The target is a dienelactone hydrolase domain-containing protein from Pleosporomycetidae.

Target sequence: MTDAVLNPACCAKPAVVTGEYTPKGTYEDIGGFKTYISGPSTSTAALILIHDIFGPVSQIIQGADRLAASTGQLILTPDFFNGKRLAKDLFPMDTDEKQATVGKFFAEVAGFEEGTKSLLAVRNAGSEKFSSVTAWGAFGLCWGGKVTALASAEGSLFKAAGTAHPGRLAIDEAHGITIPYICLFSKDEDTDLGREYGKVLMSNPKAKGSVFETYGTMHHGWMGAKADLENEENAKEYVRGYEQASEFFKALLV

Starting minibinder sequence: SKEDFDRFFRLLRRVFWKALESDDYGFMFLLLKILVAIANGKPVSDETLEELLDNIDEDDDFDEDDLEAYRKFFKENPEDGKEKVENFF

Folding the sequences together gives this model.
């Protein structure tokens, strides 16, 4: 009790659930995709959370609920793969058969151009369904990071966007991003390219308010499907990552 | 060194997603084959590593010296590769 009172920034935020997670929101079809919805439908701001290559698994659904609780905003988490999944036991791909299965999934299901079209379909359908929303953001994990970056160029329908542990990072994209952008890297992303990416964003007046941070003790995927919420440090940094993203979007989706 | 090993995986990750972005499925499957060998604690053949170097750009900042540093660490630490492949995506 006393420690909770002495640390008020944490009082409104849910504890990390390390076991089976019960989602707080609901599911609806939006823009042709089964979409997890959390937060108030009367919000003036909405954020689309774009999953990694593993789809919207429990760690990502819990992340969506954390974003909703911390921001007070509407959070949409579409299943861009329409229920298609890479089985967990395919990794670390220690057979040729597992490799072929993974390769086929990337070639047929996880395209960036199709993912970007799907993101915009959800954004547009979401605007029609949630007419109170006047500011939209996008936050992408790994695979979803590239989808988000492609949607953040000139003419973007998003007011602010960002990524955690992005799968693909291209310096040319940083030059094209014209909205505030948050980048949260692990130790496993390209740190030299990431620093250059951050410099470009922070020097661009159109991207004012952009944030770059490296979580140097975290592995690729620490905020997504590969988040190990049984590990105390990962759980702490998972929470910190979603809090940092929440602060960014709360400030900028106004 | 461990840093050289980490740099190799950062290269592999970068060029894998570049290949996917470009619909270069031939190069993507080469990269997946490299990951299979590493996950099994096996050295990647010189021919496969030469093909890797032939397919990366000068801007990728990875040369023969970097490759040799990776080989040296992997030979002494083959089990470290399995974790890297586990968390590759």
């Amino acid at each position: 009790m006393t420690d909770a009172v002495l640390n008020p920034a944490c009082c409104a935020k849910p504890a990390v659930v390390t076991g089976e997670y019960t989602p707080k929101g609901t599911y609806e079809d939006i823009g042709g995709f089964k979409t997890y919805i959390s937060g108030p439908s009367t919000s003036t701001a909405a954020l689309i959370l774009i999953h990694d290559i593993f789809g919207p698994v429990s760690q990502i659904i819990q992340g969506a609920d954390r974003l909703a609780a911390s921001t007070g905003q509407l959070i949409l988490t579409p299943d861009f793969f329409n229920g298609k999944r890479l089985a967990k036991d395919l990794f670390p791909m220690d057979t040729d058969e597992k490799q072929a299965t993974v390769g086929k999934f990337f070639a047929e299901v996880a395209g960036f151009e199709e993912g970007t079209k799907s993101l915009l379909a959800v954004r547009n359908a979401g605007s029609e369904k949630f007419s109170s929303v006047t500011a939209w953001g996008a936050f992408g994990l790994c695979w979803g990071g590239k989808v988000t970056a492609l949607a953040s160029a000139e003419g973007s329908l998003f007011k602010a966007a960002g990524t955690a542990h992005p799968g693909r990072l291209a310096i040319d994209e940083a030059h094209g991003i014209t909205i505030p952008y948050i980048c949260l890297f692990s130790k496993d992303e390209d740190t030299d390219l990431g620093r250059e990416y951050g410099k470009v964003l922070m020097s661009n007046p159109k991207a004012k308010g952009s944030v770059f941070e490296t979580y140097g003790t975290m592995h690729h995927g620490w905020m997504g499907a590969k988040a190990d919420l049984e590990n105390e440090e990962n759980a702490k940094e998972y929470v910190r990552g979603y809090e940092q993203a929440s602060e960014f979007f709360k400030a900028l989706l106004v | 060194s461990k840093e050289d090993f980490d740099r190799f995986f950062r290269l592999l990750r970068r060029v894998f997603w570049k290949a996917l972005e470009s619909d270069d499925y031939g190069f993507m499957f080469l990269l997946l084959k490299i990951l299979v060998a590493i996950a099994n604690g096996k050295p990647v053949s010189d021919e496969t590593l030469e093909e890797l170097l032939d397919n990366i750009d000068e801007d990728d900042d990875f040369d023969e010296d970097d490759l040799e540093a990776y080989r040296k660490f992997f030979k002494e630490n083959p089990e470290d590769g399995k974790e890297k492949v586990e968390n590759f995506f």

Every structure and every effect on binding described here comes from computation rather than experiment.

The R10Y/F89L variant looks, in prediction, like a far worse binder than the template, the best design so far and initially the starting sequence. In the template, binder R10 lies against the target's acidic D188 and E189, while binder F89 nestles among target F54, F91 and F106. Losing a complementary charge or an aromatic ring could matter, but the candidate cannot be placed reliably on the target, so its contacts are unknown.

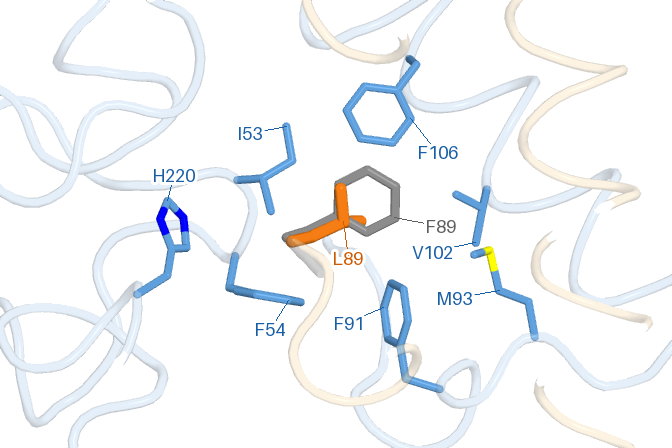
F89L near target F54, F91 and F106, with the old side chain gray, the new one orange and target residues blue. Throughout, dashed lines are the polar contacts of just the one model drawn; the text follows the consensus of the predictions, so the two can differ.

Flag on E86D/N87P: a large predicted affinity loss against the template. In binder helix 5, E86 makes a salt bridge and a backbone hydrogen bond to target K226, and N87 rests on target H219. Aspartate shortens the acid's reach and proline can disrupt a helix, though no dependable model of the complex emerges to test either explanation.

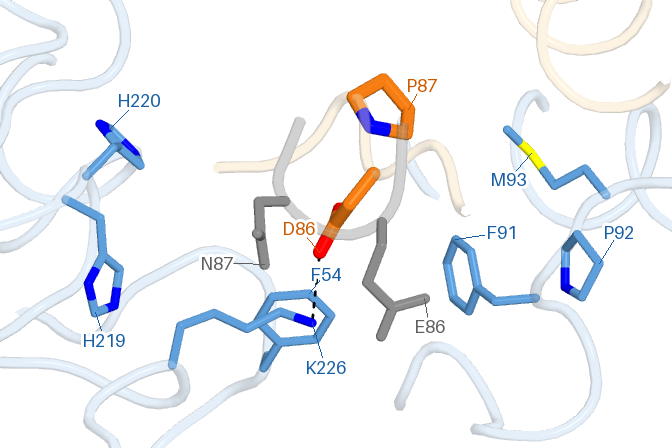
E86D/N87P near target H219, H220 and K226.

The complex with the binder bearing R10M/F16M/L35F is predicted to be far looser than with the template. These substitutions remove the positive charge beside target D188 and E189, take an aromatic ring away from target F106, and add bulk against target M93. The binding geometry is uncertain, and no single change can be blamed.

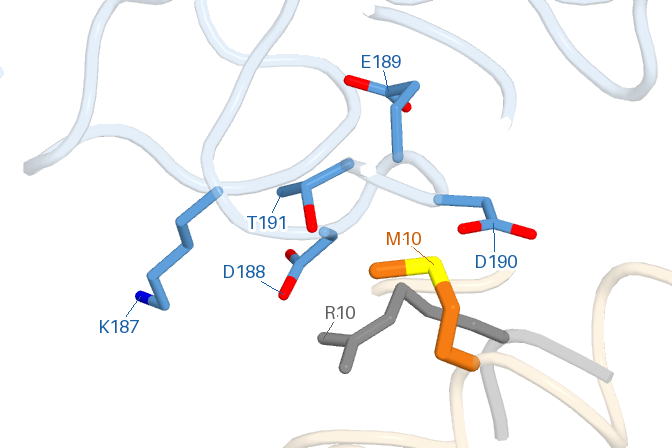
R10M near target D188, E189 and D190.

E21Q/N87E yields a binder expected to grip the target much less firmly than the template does. Binder E21, in helix 1, forms salt bridges with target K146 and R168, which neutral glutamine cannot do. The other substitution adds an acid near target H219. Lost charge pairing is a plausible cause, although the new contacts cannot be established.

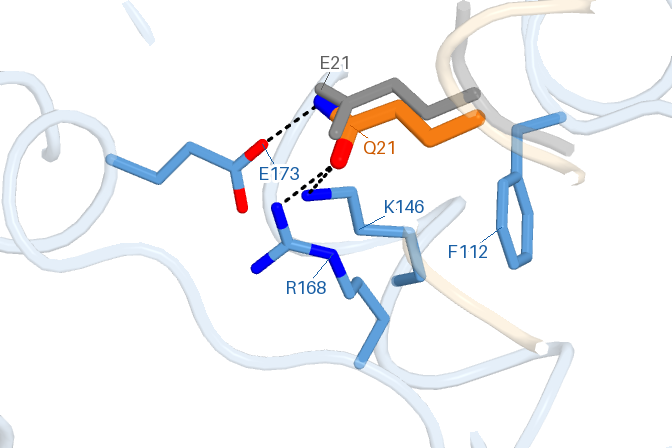
E21Q near target F112, K146, R168 and E173.

Next to the template, the V36N/A39G variant is predicted to bind better. In binder helix 2, V36 touches target M93, D94 and Q99, whereas N36 keeps only M93. Binder G39 merely grazes target P92, where alanine sat against it. Elsewhere, binder E21 gains packing against target R168, and binder F89 against target I53. The local contacts do not explain the gain, so the binder may be settling a little differently. This candidate becomes the template.

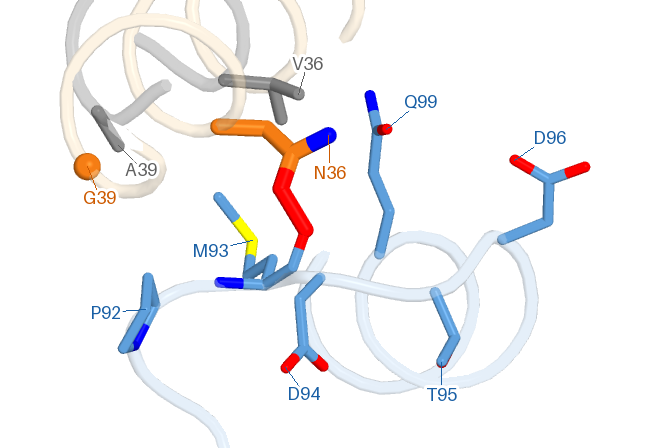
V36N/A39G near target P92, M93, D94 and Q99.

The K82R/E86A variant looks like a better binder than the template in the calculation. Binder K82 has no lasting target contact, but R82 lies on target P92 and forms a salt bridge with target D94. Binder A86 also meets P92 and retains the hydrogen bond to target K226, which needs only the binder's backbone. Binder N36 and N40 gain hydrogen bonds to the target backbone, while binder F89 loses its bond to target H220. A better hold on the target loop around P92 may explain the gain, and both substitutions carry forward.

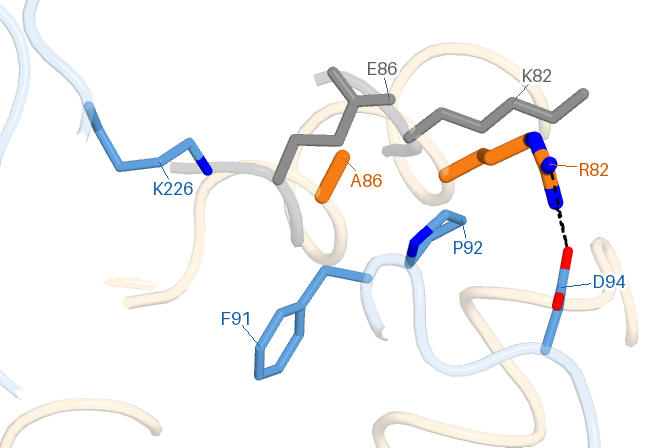
K82R/E86A near target P92, D94 and K226.

Flag on L11K/W17F: a large computed drop in affinity from the template. Binder position 11 makes no persistent target contact with either side chain. Binder W17, in helix 1, touches target F106, F112, C142, W143, G167 and R168, and the smaller phenylalanine no longer reaches F106 or W143. An underfilled pocket is the likely cause, though the two substitutions are not tested separately.

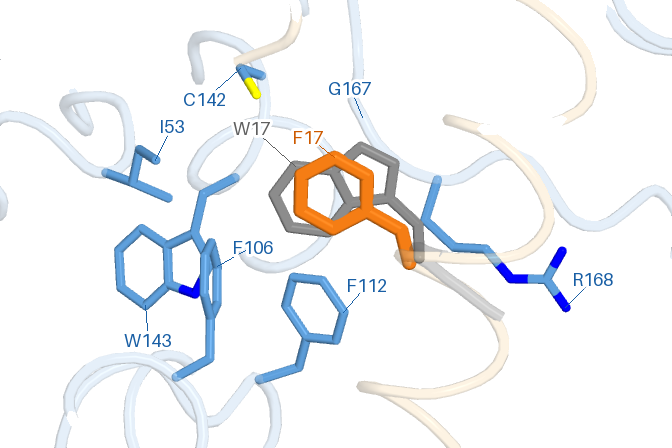
W17F among target F106, F112, C142 and W143.

With L32S/N36S, the modelled complex is much looser than with the template. Binder S32 touches target M93 and Q99 but gives up leucine's contact with target V102. Binder S36 hydrogen-bonds to the target backbone at P92 and M93, in place of M93 and T95. Binder N40 and R82 also lose their hold on target D94. Two small polar side chains seem to support this patch poorly, despite the hydrogen bonds.

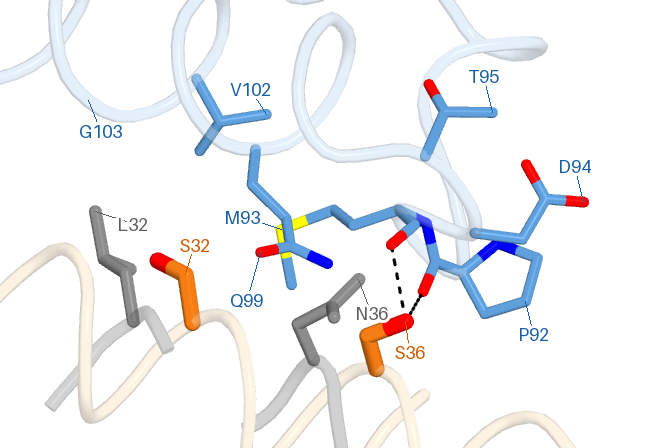
L32S/N36S near target M93, T95, Q99 and V102.

R13L/E21Y/R82E yields a binder predicted to hold the target far less firmly than the template does. Binder R13 only brushes target D188 and H220, but the other two positions carry salt bridges. Tyrosine removes the acid paired with target K146 and R168, and E82 puts a negative charge where arginine paired with target D94. Mismatched charges are a reasonable inference, with no trustworthy structure to confirm it.

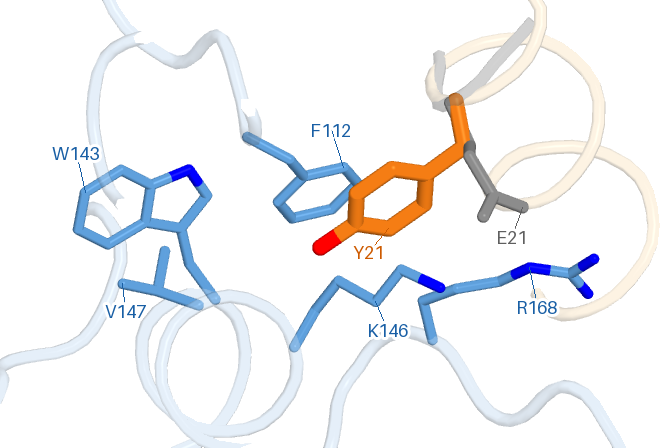
E21Y, laid onto the earlier design's pose, near target F112, K146 and R168.

Next to the template, the E21F/Y25P variant is expected to bind far worse. Again the acid facing target K146 and R168 disappears. Proline replaces the binder tyrosine resting on target A107 and may also disturb helix 2. The candidate's position on the target is unresolved, so both explanations remain tentative.

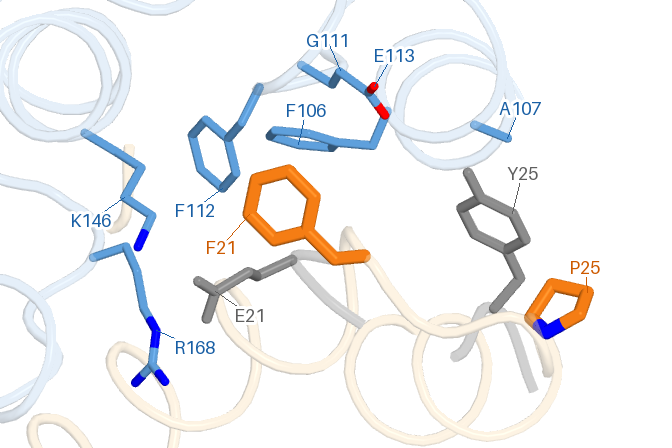
E21F/Y25P, laid onto the earlier design's pose, near target A107, K146 and R168.

As modelled, the L20Q/L32F variant looks like a worse binder than the template. Binder Q20 keeps leucine's contacts with target F106 and F112 and adds hydrogen bonds to the target backbone at F106 and A110. Binder F32 extends beyond target M93 and V102 to Q99 and G103. Meanwhile, binder N36 and N40 lose hydrogen bonds to target T95 and D94, respectively. Extra contacts need not help: burying an amide beside aromatic rings may be costly, and the larger ring may displace helix 2.

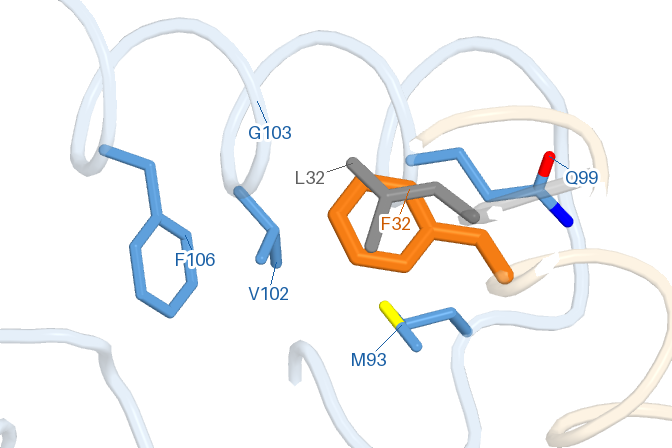
L32F near target M93, Q99, V102 and G103.

Flag on N36K/D54E/F62I: a predicted affinity loss relative to the template. Binder K36 gains a salt bridge to target D96 but gives up asparagine's hydrogen bonds to the backbone of target M93 and T95. The bridge from binder R82 to target D94 also goes. This may be a poor trade, although binder positions 54 and 62, which have no consistent target contact, could act through the fold.

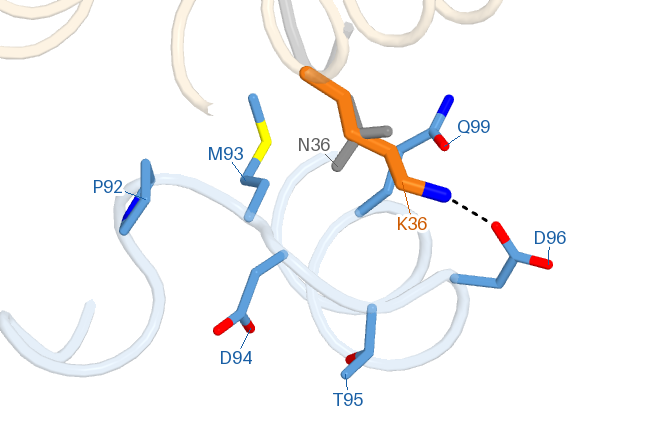
N36K near target M93, T95, D96 and Q99.

The complex with the binder bearing L11K/N40A/R71K is computed to be tighter than with the template. Binder A40 still touches target D94, without asparagine's hydrogen bond, and binder R13 gains a hydrogen bond to the backbone of target D188. Binder positions 11 and 71 make no regular target contact before or after. The contacts do not reveal which substitution helps, and all three enter the template.

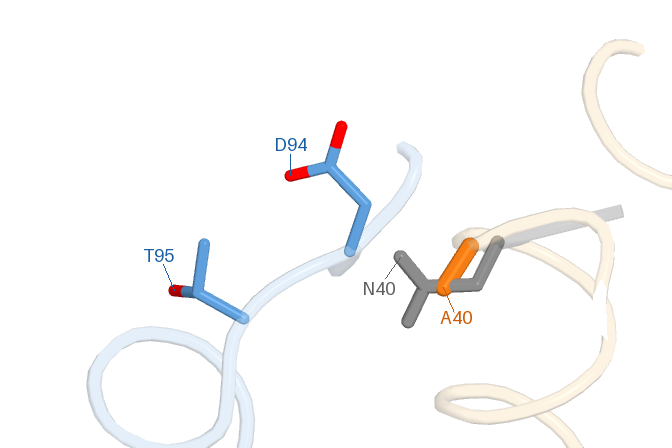
N40A beside target D94 and T95.

W17F/F62I yields a binder predicted to grip less firmly than this new template. Phenylalanine again misses target F106 and W143, and binder R13 and R14 lose their polar links to target D188 and D190. Binder position 62 still has no sustained target contact. Seeing the same gap with a different accompanying substitution strengthens the inference that the pocket needs tryptophan's larger ring system.

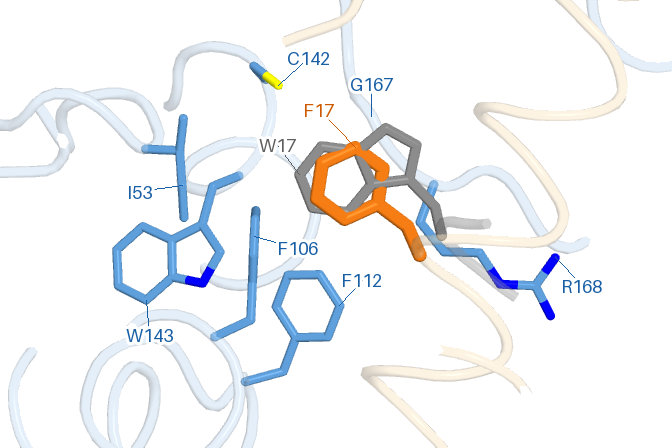
W17F near target F106, W143, G167 and R168.

Next to the template, the E21D/L32T/F89I variant is predicted to bind far worse. Binder D21 preserves the salt bridges to target K146 and R168. However, binder T32 loses target V102, and binder I89 loses target F106 while gaining a backbone hydrogen bond to target H220. Binder W17 also parts from F106, and the bridge from binder R14 to target D190 breaks. Thinner hydrophobic packing may be responsible, but the three effects cannot be separated.

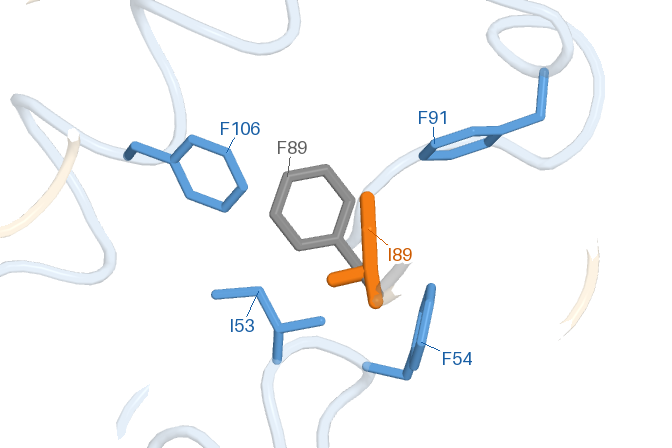
F89I among target I53, F54, F91 and F106.

The best design overall carries L11K/V36N/A39G/N40A/R71K/K82R/E86A. It is predicted to bind far better than the starting design, and its interface is modelled with confidence.

Final sequence: SKEDFDRFFRKLRRVFWKALESDDYGFMFLLLKILNAIGAGKPVSDETLEELLDNIDEDDDFDEDDLEAYKKFFKENPEDGREKVANFF

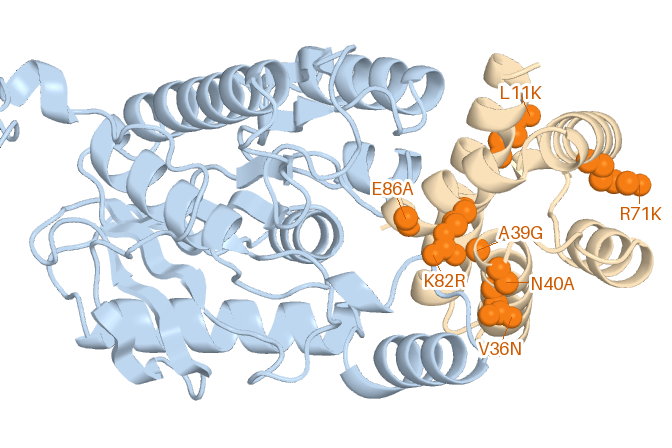
The final complex, with the target pale blue, the binder pale orange and side chains that differ from the start as orange spheres.

The predictions favor a binder that covers the target's hydrophobic surface with large nonpolar side chains: W17 in the pocket lined by target F106, F112 and W143, F16 and L20 alongside it, and F89 against target I53, F54, F91 and F106. Leucine appears to suit binder position 32, against target M93 and V102, since candidates with serine, threonine or phenylalanine there all fare worse.

Around this core, they favor complementary charges: an acid at binder position 21 for target K146 and R168, arginines at 10, 13 and 14 along the target's acidic loop from D188 to D190, and arginine at 82 for target D94. The target loop from P92 to T95 is best matched by binder N36, which hydrogen-bonds to its backbone, and by small binder residues at 39, 40 and 86.

The predictions discourage shrinking the aromatic anchors, removing or reversing paired charges, putting proline in the interface helices, and trading hydrophobic side chains for polar ones. Because every candidate combines substitutions, each of these preferences remains an inference.